# Reading a nanobody interface, one substitution at a time

The target, a cyclin-dependent kinases regulatory subunit from flowering plants (Mesangiospermae): MGQIKYSEKYFNDTYEYRILVLPPEVAKLLPKNRLLSENEWRAIGVQQSRGSVHYAIHHLETHIMLFRRRINYQQQ

The starting binder, a 123-residue nanobody: EVQLVESGGGLVQPGGSLRLSCAASGFTILNGYEIGWVRRAPGKGEELVAYIIPLLGVTWYADSVKGRFTISADISKNTAYLQMNSLRVEDTAVYYCARRDPFTSRGREYDYWGQGTLVTVSS

This is the structural model for those sequences.
Amino acid sequence: MGQIKYSEKYFNDTYEYRILVLPPEVAKLLPKNRLLSENEWRAIGVQQSRGSVHYAIHHLETHIMLFRRRINYQQQ
Amino acid sequence: EVQLVESGGGLVQPGGSLRLSCAASGFTILNGYEIGWVRRAPGKGEELVAYIIPLLGVTWYADSVKGRFTISADISKNTAYLQMNSLRVEDTAVYYCARRDPFTSRGREYDYWGQGTLVTVSS
Repeated sequence: MGQIKYSEKYFNDTYEYRILVLPPEVAKLLPKNRLLSENEWRAIGVQQSRGSVHYAIHHLETHIMLFRRRINYQQQ
Repeated sequence: EVQLVESGGGLVQPGGSLRLSCAASGFTILNGYEIGWVRRAPGKGEELVAYIIPLLGVTWYADSVKGRFTISADISKNTAYLQMNSLRVEDTAVYYCARRDPFTSRGREYDYWGQGTLVTVSS
């Protein structure tokens, strides 16, 4: 049994980004070709800061989730 | 057997352009790796110039090169590029391509480096 793996954050001028790697038992819960809402990804055990968005799908590696969050989220 | 091979350096006049290539082997650049360009000039130390994480669609540029340099990747060739436009004398340096694994690196450590390619900007 594995744990969800979280990369270091990456930043550009607008967003912070993170790559998550899901263990097989969690990856089975991902719908194909659909981005998850905050409630949905929290329900499968993903823990990310408020304002984080599952923003893109890795078309080759379905166990990978791609997240971003605006770098000035609390100032909006 | 991870290797990074830079090419494309040379002598160019101020205002000119060069395109650097970083051909990767022993790993696939789409697999979450960051590919960065670091330059080293006498008396200035090392400066991270730009990086790309192709998986995320993320690029970053140092303020010293924003608007002049563009980093990109060609996944089919497993190669990253640095297009350098409007070159200035202060851009003269040896340019190194380097890789970072975001899951195993601590902080800003690059784990594999190329041998470097010299860029000289001079009249």

The site on the target combines strand residues Tyr17, Ile19, Leu20, Val21, Tyr55, Ile64 and Leu66 with loop residues Lys5, Tyr6, Ser7, Glu8, Tyr10, Phe11, His58 and Glu61. Numbering runs sequentially along each chain, without an antibody scheme, and CDR1, CDR2 and CDR3 are the binder's recognition loops. All structures and outcomes here are computed predictions, untested by experiment.

## Candidate 1: V58L

Does V58L make the starting design a better binder?

Result: No, it is predicted to be about the same. Leucine lengthens this CDR2 side chain, but the binder cannot be placed reliably on the target with either residue, so there are no contacts to interpret. Val58 stays.

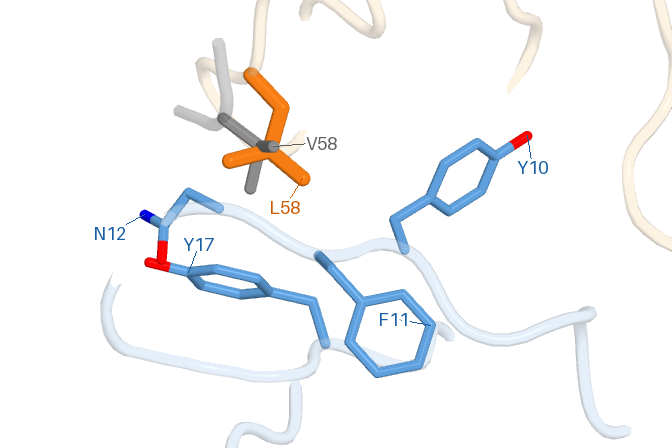
V58L, with the old side chain in gray, the new one in orange, and target Tyr10, Phe11, Asn12 and Tyr17 in blue. Each close-up shows one of several predicted models, with close polar atoms joined by dashes; a bond that most other predictions lack is treated as absent in the text.

## Candidate 2: L56Y

Gain, loss or no change from L56Y?

Result: A predicted loss against the starting design. A bulky aromatic ring replaces leucine in CDR2. Neither version settles into a trustworthy position on the target, which leaves the cause unclear. Leu56 stays.

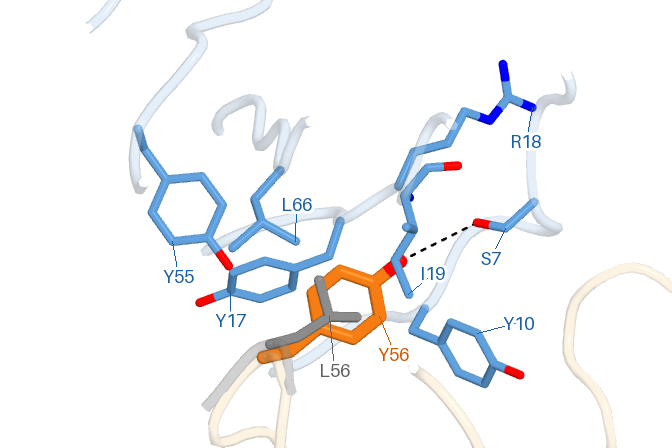
L56Y, with target residues including Tyr10, Tyr17 and Ile19.

## Candidate 3: N31S

Does N31S render the binder less effective at binding the target?

Result: No, it is predicted to be more effective. The binder now takes up a definite position, although Ser31 in CDR1 makes no consistent contact with the target. The benefit may be indirect, perhaps through the shape of the loop. N31S is carried forward.

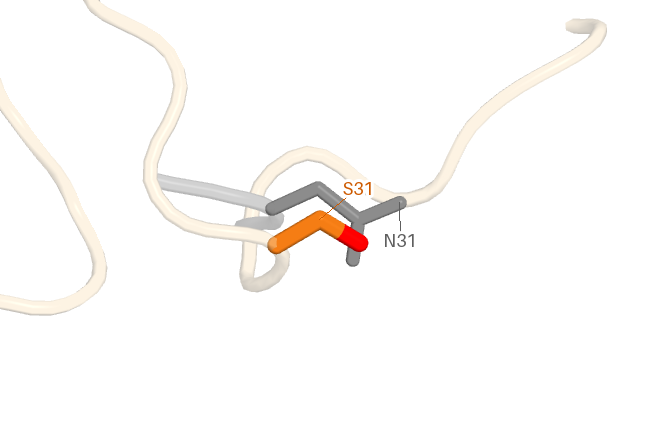
N31S, with no target residue near enough to be drawn.

## Candidate 4: I53V

Does I53V confer improved recognition of the target?

Result: Yes, predicted recognition improves greatly. This CDR2 residue rests against target Tyr10 both before and after, so the contacts alone do not explain the gain. Valine is one carbon smaller and may let the loop sit more comfortably against the ring. I53V joins N31S in the best design so far.

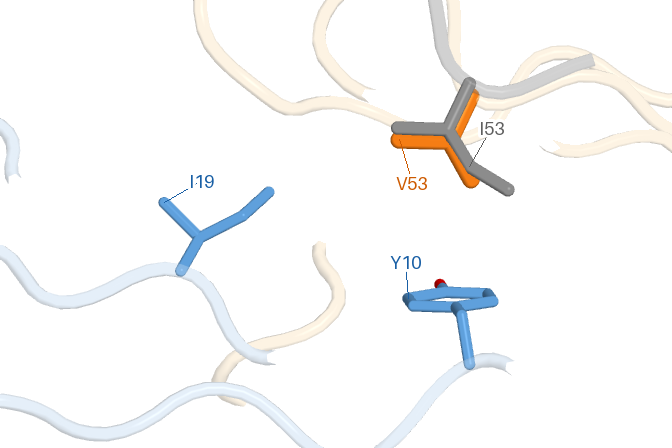
I53V, with target Tyr10 and Ile19.

## Candidate 5: L30A

Answer with up, down or flat: how does L30A affect binding?

Result: Flat, by prediction. Binder Leu30, in CDR1, leans on target His58 and hydrogen-bonds to it through the backbone. Alanine gives up the packing but keeps the bond, suggesting that the leucine side chain adds little. The substitution is not kept.

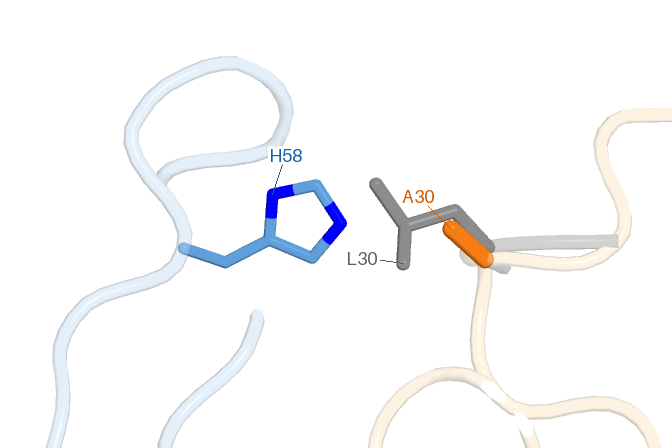
L30A, with target His58.

## Candidate 6: T28R

How would you describe the impact of T28R on binding?

Result: Negligible, according to the prediction. Binder Thr28, in CDR1, only grazes target Glu61. Arginine could in principle pair with that acidic side chain, but it forms no lasting contact with the target. Thr28 stays.

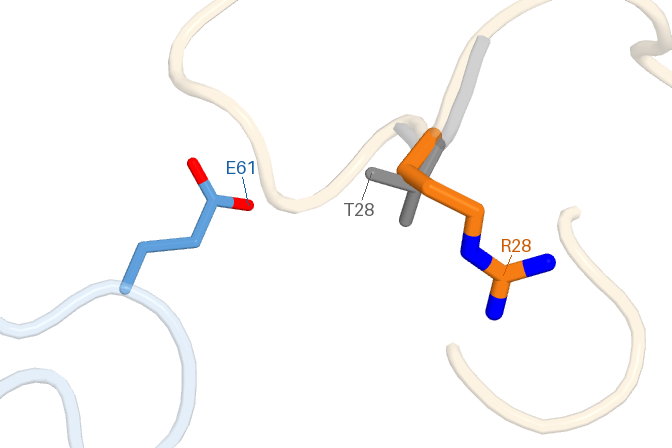
T28R, with target Glu61.

## Candidate 7: L30Y

Does L30Y make this nanobody a better binder?

Result: No, its predicted binding is much the same. Like leucine, tyrosine lies against target His58 and keeps the backbone hydrogen bond to it. The larger ring finds no additional partner, and Leu30 is retained.

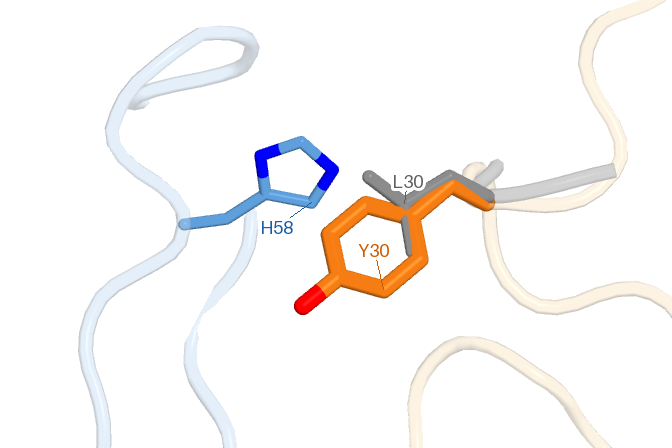
L30Y, with target His58.

## Candidate 8: V53N

Gain, loss or no change from V53N?

Result: No real change in predicted binding. Asparagine sits against target Tyr10 as valine does, and binder Glu34 gains packing against the same ring. Valine and asparagine are both smaller than the original isoleucine, so size may matter more here than polarity. Val53 stays.

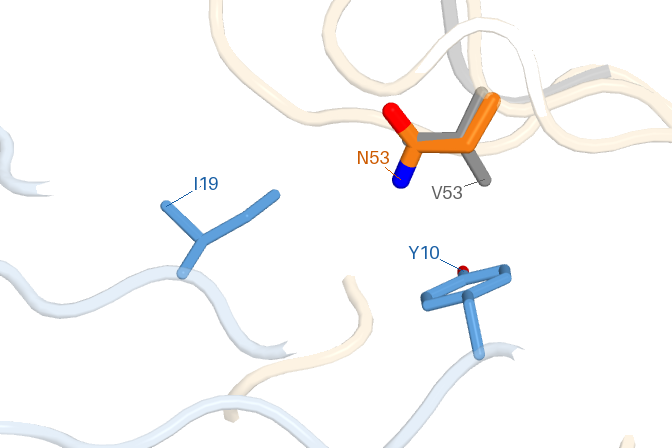
V53N, with target Tyr10 and Ile19.

## Candidate 9: L30N

Does L30N render the binder less effective at binding the target?

Result: No, it is predicted to be about equally effective. Asparagine loses leucine's packing against target His58, while the backbone hydrogen bond persists. As with alanine, that packing appears dispensable. The best design so far is unchanged.

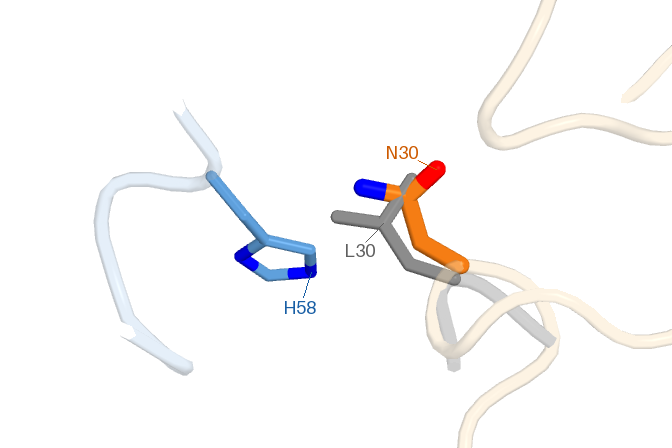
L30N, with target His58.

## Candidate 10: R100H

Does R100H confer improved recognition of the target?

Result: No, modelled recognition is essentially unaffected. Binder Arg100, in CDR3, forms a salt bridge with target Glu8 and a hydrogen bond to target Tyr10. The shorter histidine offers only a hydrogen bond to Glu8, and binder Ser31 loses a hydrogen bond that it makes by this stage to target Glu61. New packing, of binder Glu34 against Tyr10 and binder Pro102 against Glu8, may offset these losses. Arg100 stays.

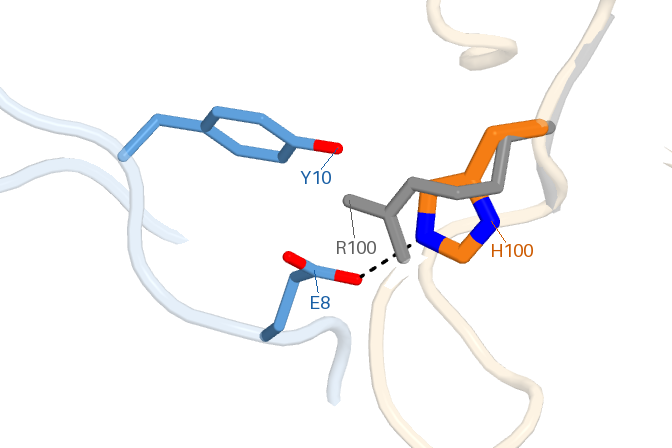
R100H, with target Glu8 and Tyr10.

## Candidate 11: F103V

Up, down or flat: how does F103V affect binding?

Result: Predicted binding stays flat. Binder Phe103, in CDR3, spreads across target Lys5, Tyr6, Ser7, Ile19 and Val21. The smaller valine still reaches Lys5, Ser7 and Val21, but the contacts do not explain why losing the others costs so little. Phe103 is retained.

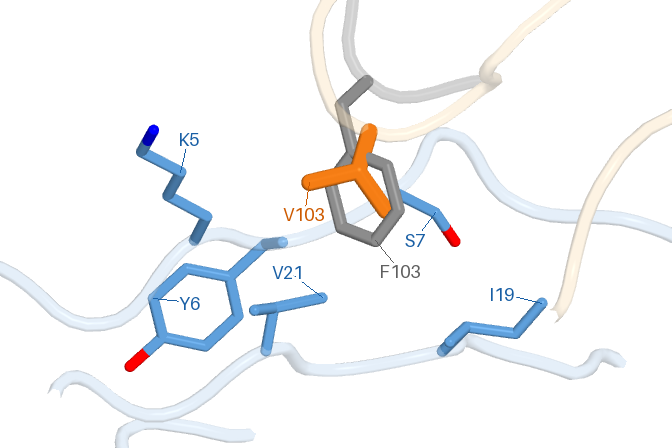
F103V, with target Lys5, Tyr6, Ser7, Ile19 and Val21.

## Candidate 12: G32Y

How would you describe the impact of G32Y on binding?

Result: Positive, according to the prediction. Binder Gly32, in CDR1, has no side chain and only brushes target Ile19. Tyrosine lies against both Ile19 and Val21 of the target, and covering these hydrophobic strand residues probably accounts for the gain. The best design so far now carries N31S, I53V and G32Y.

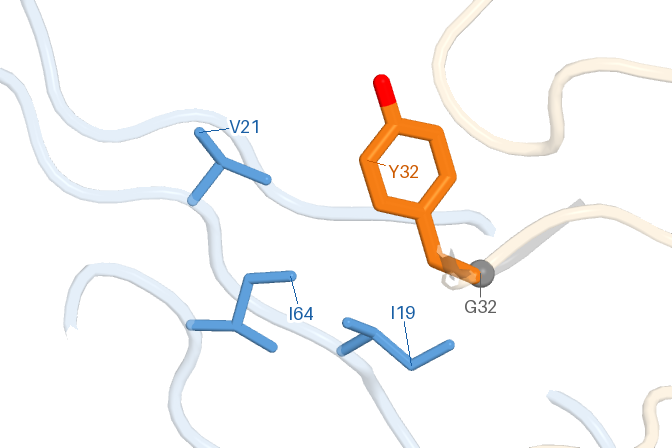
G32Y, with target Ile19, Val21 and Ile64.

## Candidate 13: E34K

Does E34K make this nanobody a better binder?

Result: No, it is predicted to be a far worse one. Binder Glu34, in CDR1, hydrogen-bonds to target Tyr10 while sitting near the like charge of target Glu8. Lysine turns that apparent repulsion into a salt bridge, but gives up the bond to Tyr10.

The losses spread: binder Tyr51 no longer rests on Tyr10, binder Arg100 loses its hydrogen bond to it, and binder Phe103 leaves target Leu20. One favorable charge pair apparently cannot make up for a disturbed network around Tyr10. Glu34 stays.

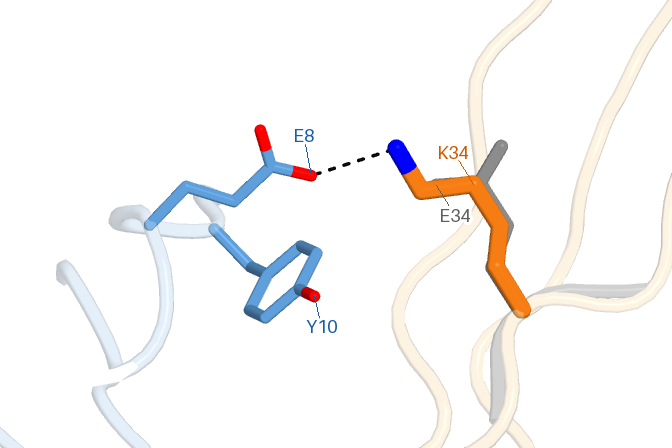
E34K, with target Glu8 and Tyr10.

## Candidate 14: E34D

Gain, loss or no change from E34D?

Result: A loss in predicted binding. Aspartate keeps the hydrogen bond to target Tyr10 and is no longer close to target Glu8, so the contacts offer no obvious reason for the decline. Possibly glutamate's extra length allows a better geometry around Tyr10. Glu34 is again retained.

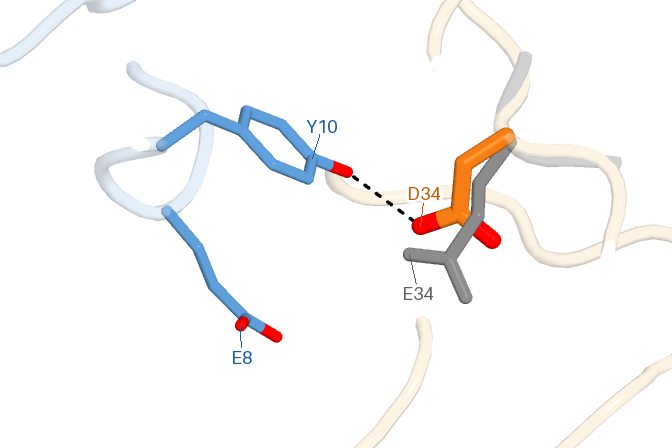
E34D, with target Glu8 and Tyr10.

## Candidate 15: Y32L

Does Y32L render the binder less effective at binding the target?

Result: Yes, it is predicted to be less effective. Leucine keeps tyrosine's contact with target Ile19 but loses target Val21. Glycine also misses Val21 and also fares worse than tyrosine, which suggests that spanning both residues is what counts. Tyr32 stays.

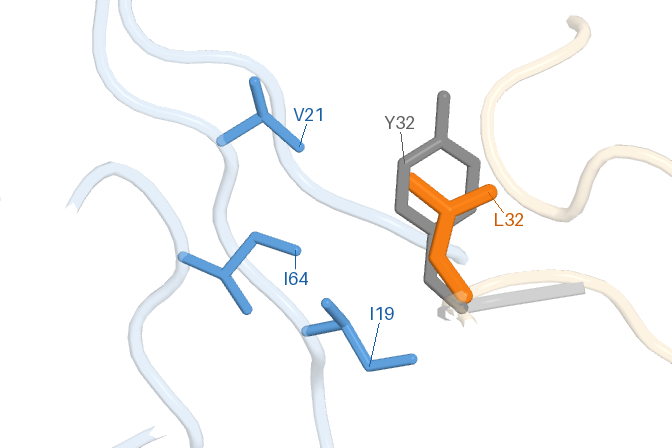
Y32L, with target Ile19, Val21 and Ile64.

## Candidate 16: L30G

Does L30G confer improved recognition of the target?

Result: No, predicted recognition is about the same. In the best design so far, binder Leu30 only skims target His58. With glycine, the backbones of binder residues 30 and 31 both hydrogen-bond to His58, yet with no net benefit. Even removing this side chain seems tolerated, and Leu30 remains.

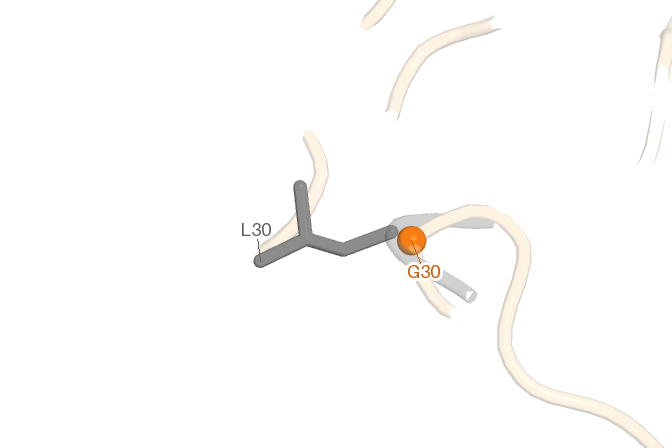
L30G, with no target residue near enough to be drawn.

## Candidate 17: V58Y

Up, down or flat: how does V58Y affect binding?

Result: Predicted binding is sharply down. Binder Val58 nestles against target Tyr10 and Tyr17. Tyrosine keeps Tyr10 but trades Tyr17 for target Phe11, touching it and hydrogen-bonding to its backbone. Binder Glu34 and Leu55 also gain packing, against target Tyr10 and Ile64 respectively.

Meanwhile the binder's CDR3 loses contacts: Arg100 its hydrogen bond to target Tyr10, Pro102 its packing against target Ser7, and Phe103 its packing against target Leu20. The bulky ring may shift the binder at a cost that outweighs the new contacts. Val58 stays.

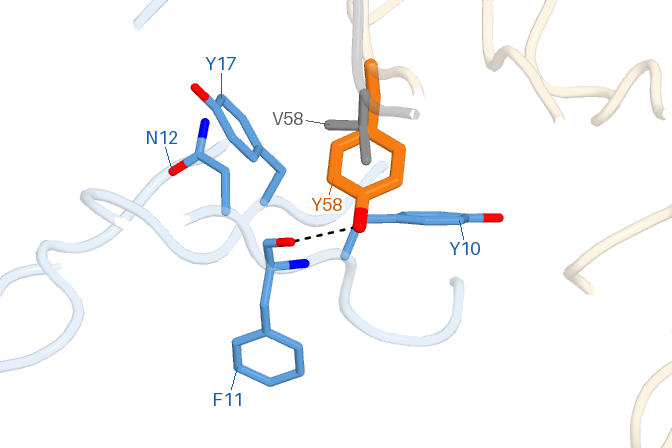
V58Y, with target Tyr10, Phe11, Asn12 and Tyr17.

## The best design overall

The best design is candidate 12, which combines N31S, G32Y and I53V. It is predicted to bind far better than the starting design, and its interface is modelled with confidence.

Its sequence: EVQLVESGGGLVQPGGSLRLSCAASGFTILSYYEIGWVRRAPGKGEELVAYIVPLLGVTWYADSVKGRFTISADISKNTAYLQMNSLRVEDTAVYYCARRDPFTSRGREYDYWGQGTLVTVSS

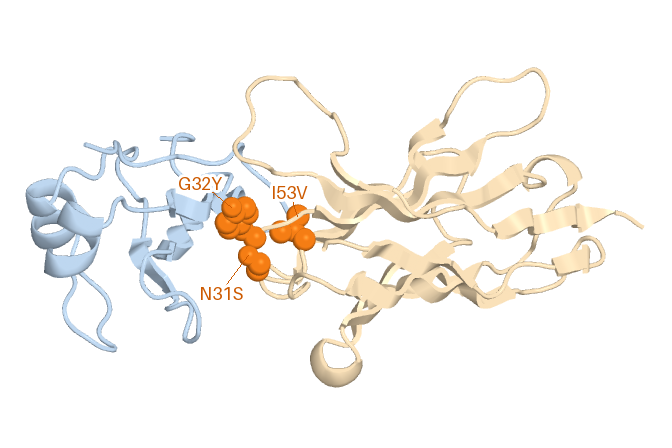
The whole final complex, with the target in pale blue, the binder in pale orange and the side chains that differ from the start as orange spheres.

## What this target wants from a binder

The predictions favor a binder that surrounds target Tyr10. Binder Tyr51, Val53, Leu56, Val58 and Pro102 pack against it, while Glu34 and Arg100 hydrogen-bond to it. Nearby, target Glu8 forms a salt bridge with Arg100 and a backbone-to-backbone hydrogen bond with Pro102. Binder position 53 does better with a compact residue, valine or asparagine, than with isoleucine, and position 34 does best with glutamate despite the neighboring like charge.

They also favor covering target Ile19 and Val21, where tyrosine at binder position 32 outperforms glycine and leucine. Binder Leu55, Leu56 and Phe103 add hydrophobic contact around Ile19, and Leu55 extends to target His58 and Leu66. Serine is preferred to asparagine at binder position 31, for reasons that remain uncertain.

Binder position 30 accepts every replacement tried, and T28R, R100H and F103V each make little predicted difference, so even a well-connected side chain can be replaceable. The predictions argue most strongly against lysine at binder position 34 and tyrosine at 58, and also against aspartate at 34. Tyrosine at 56 is disfavored and leucine at 58 is neutral, though both are assessed only in designs with no reliable placement. An attractive new contact is worth judging by what it does to the rest of the interface.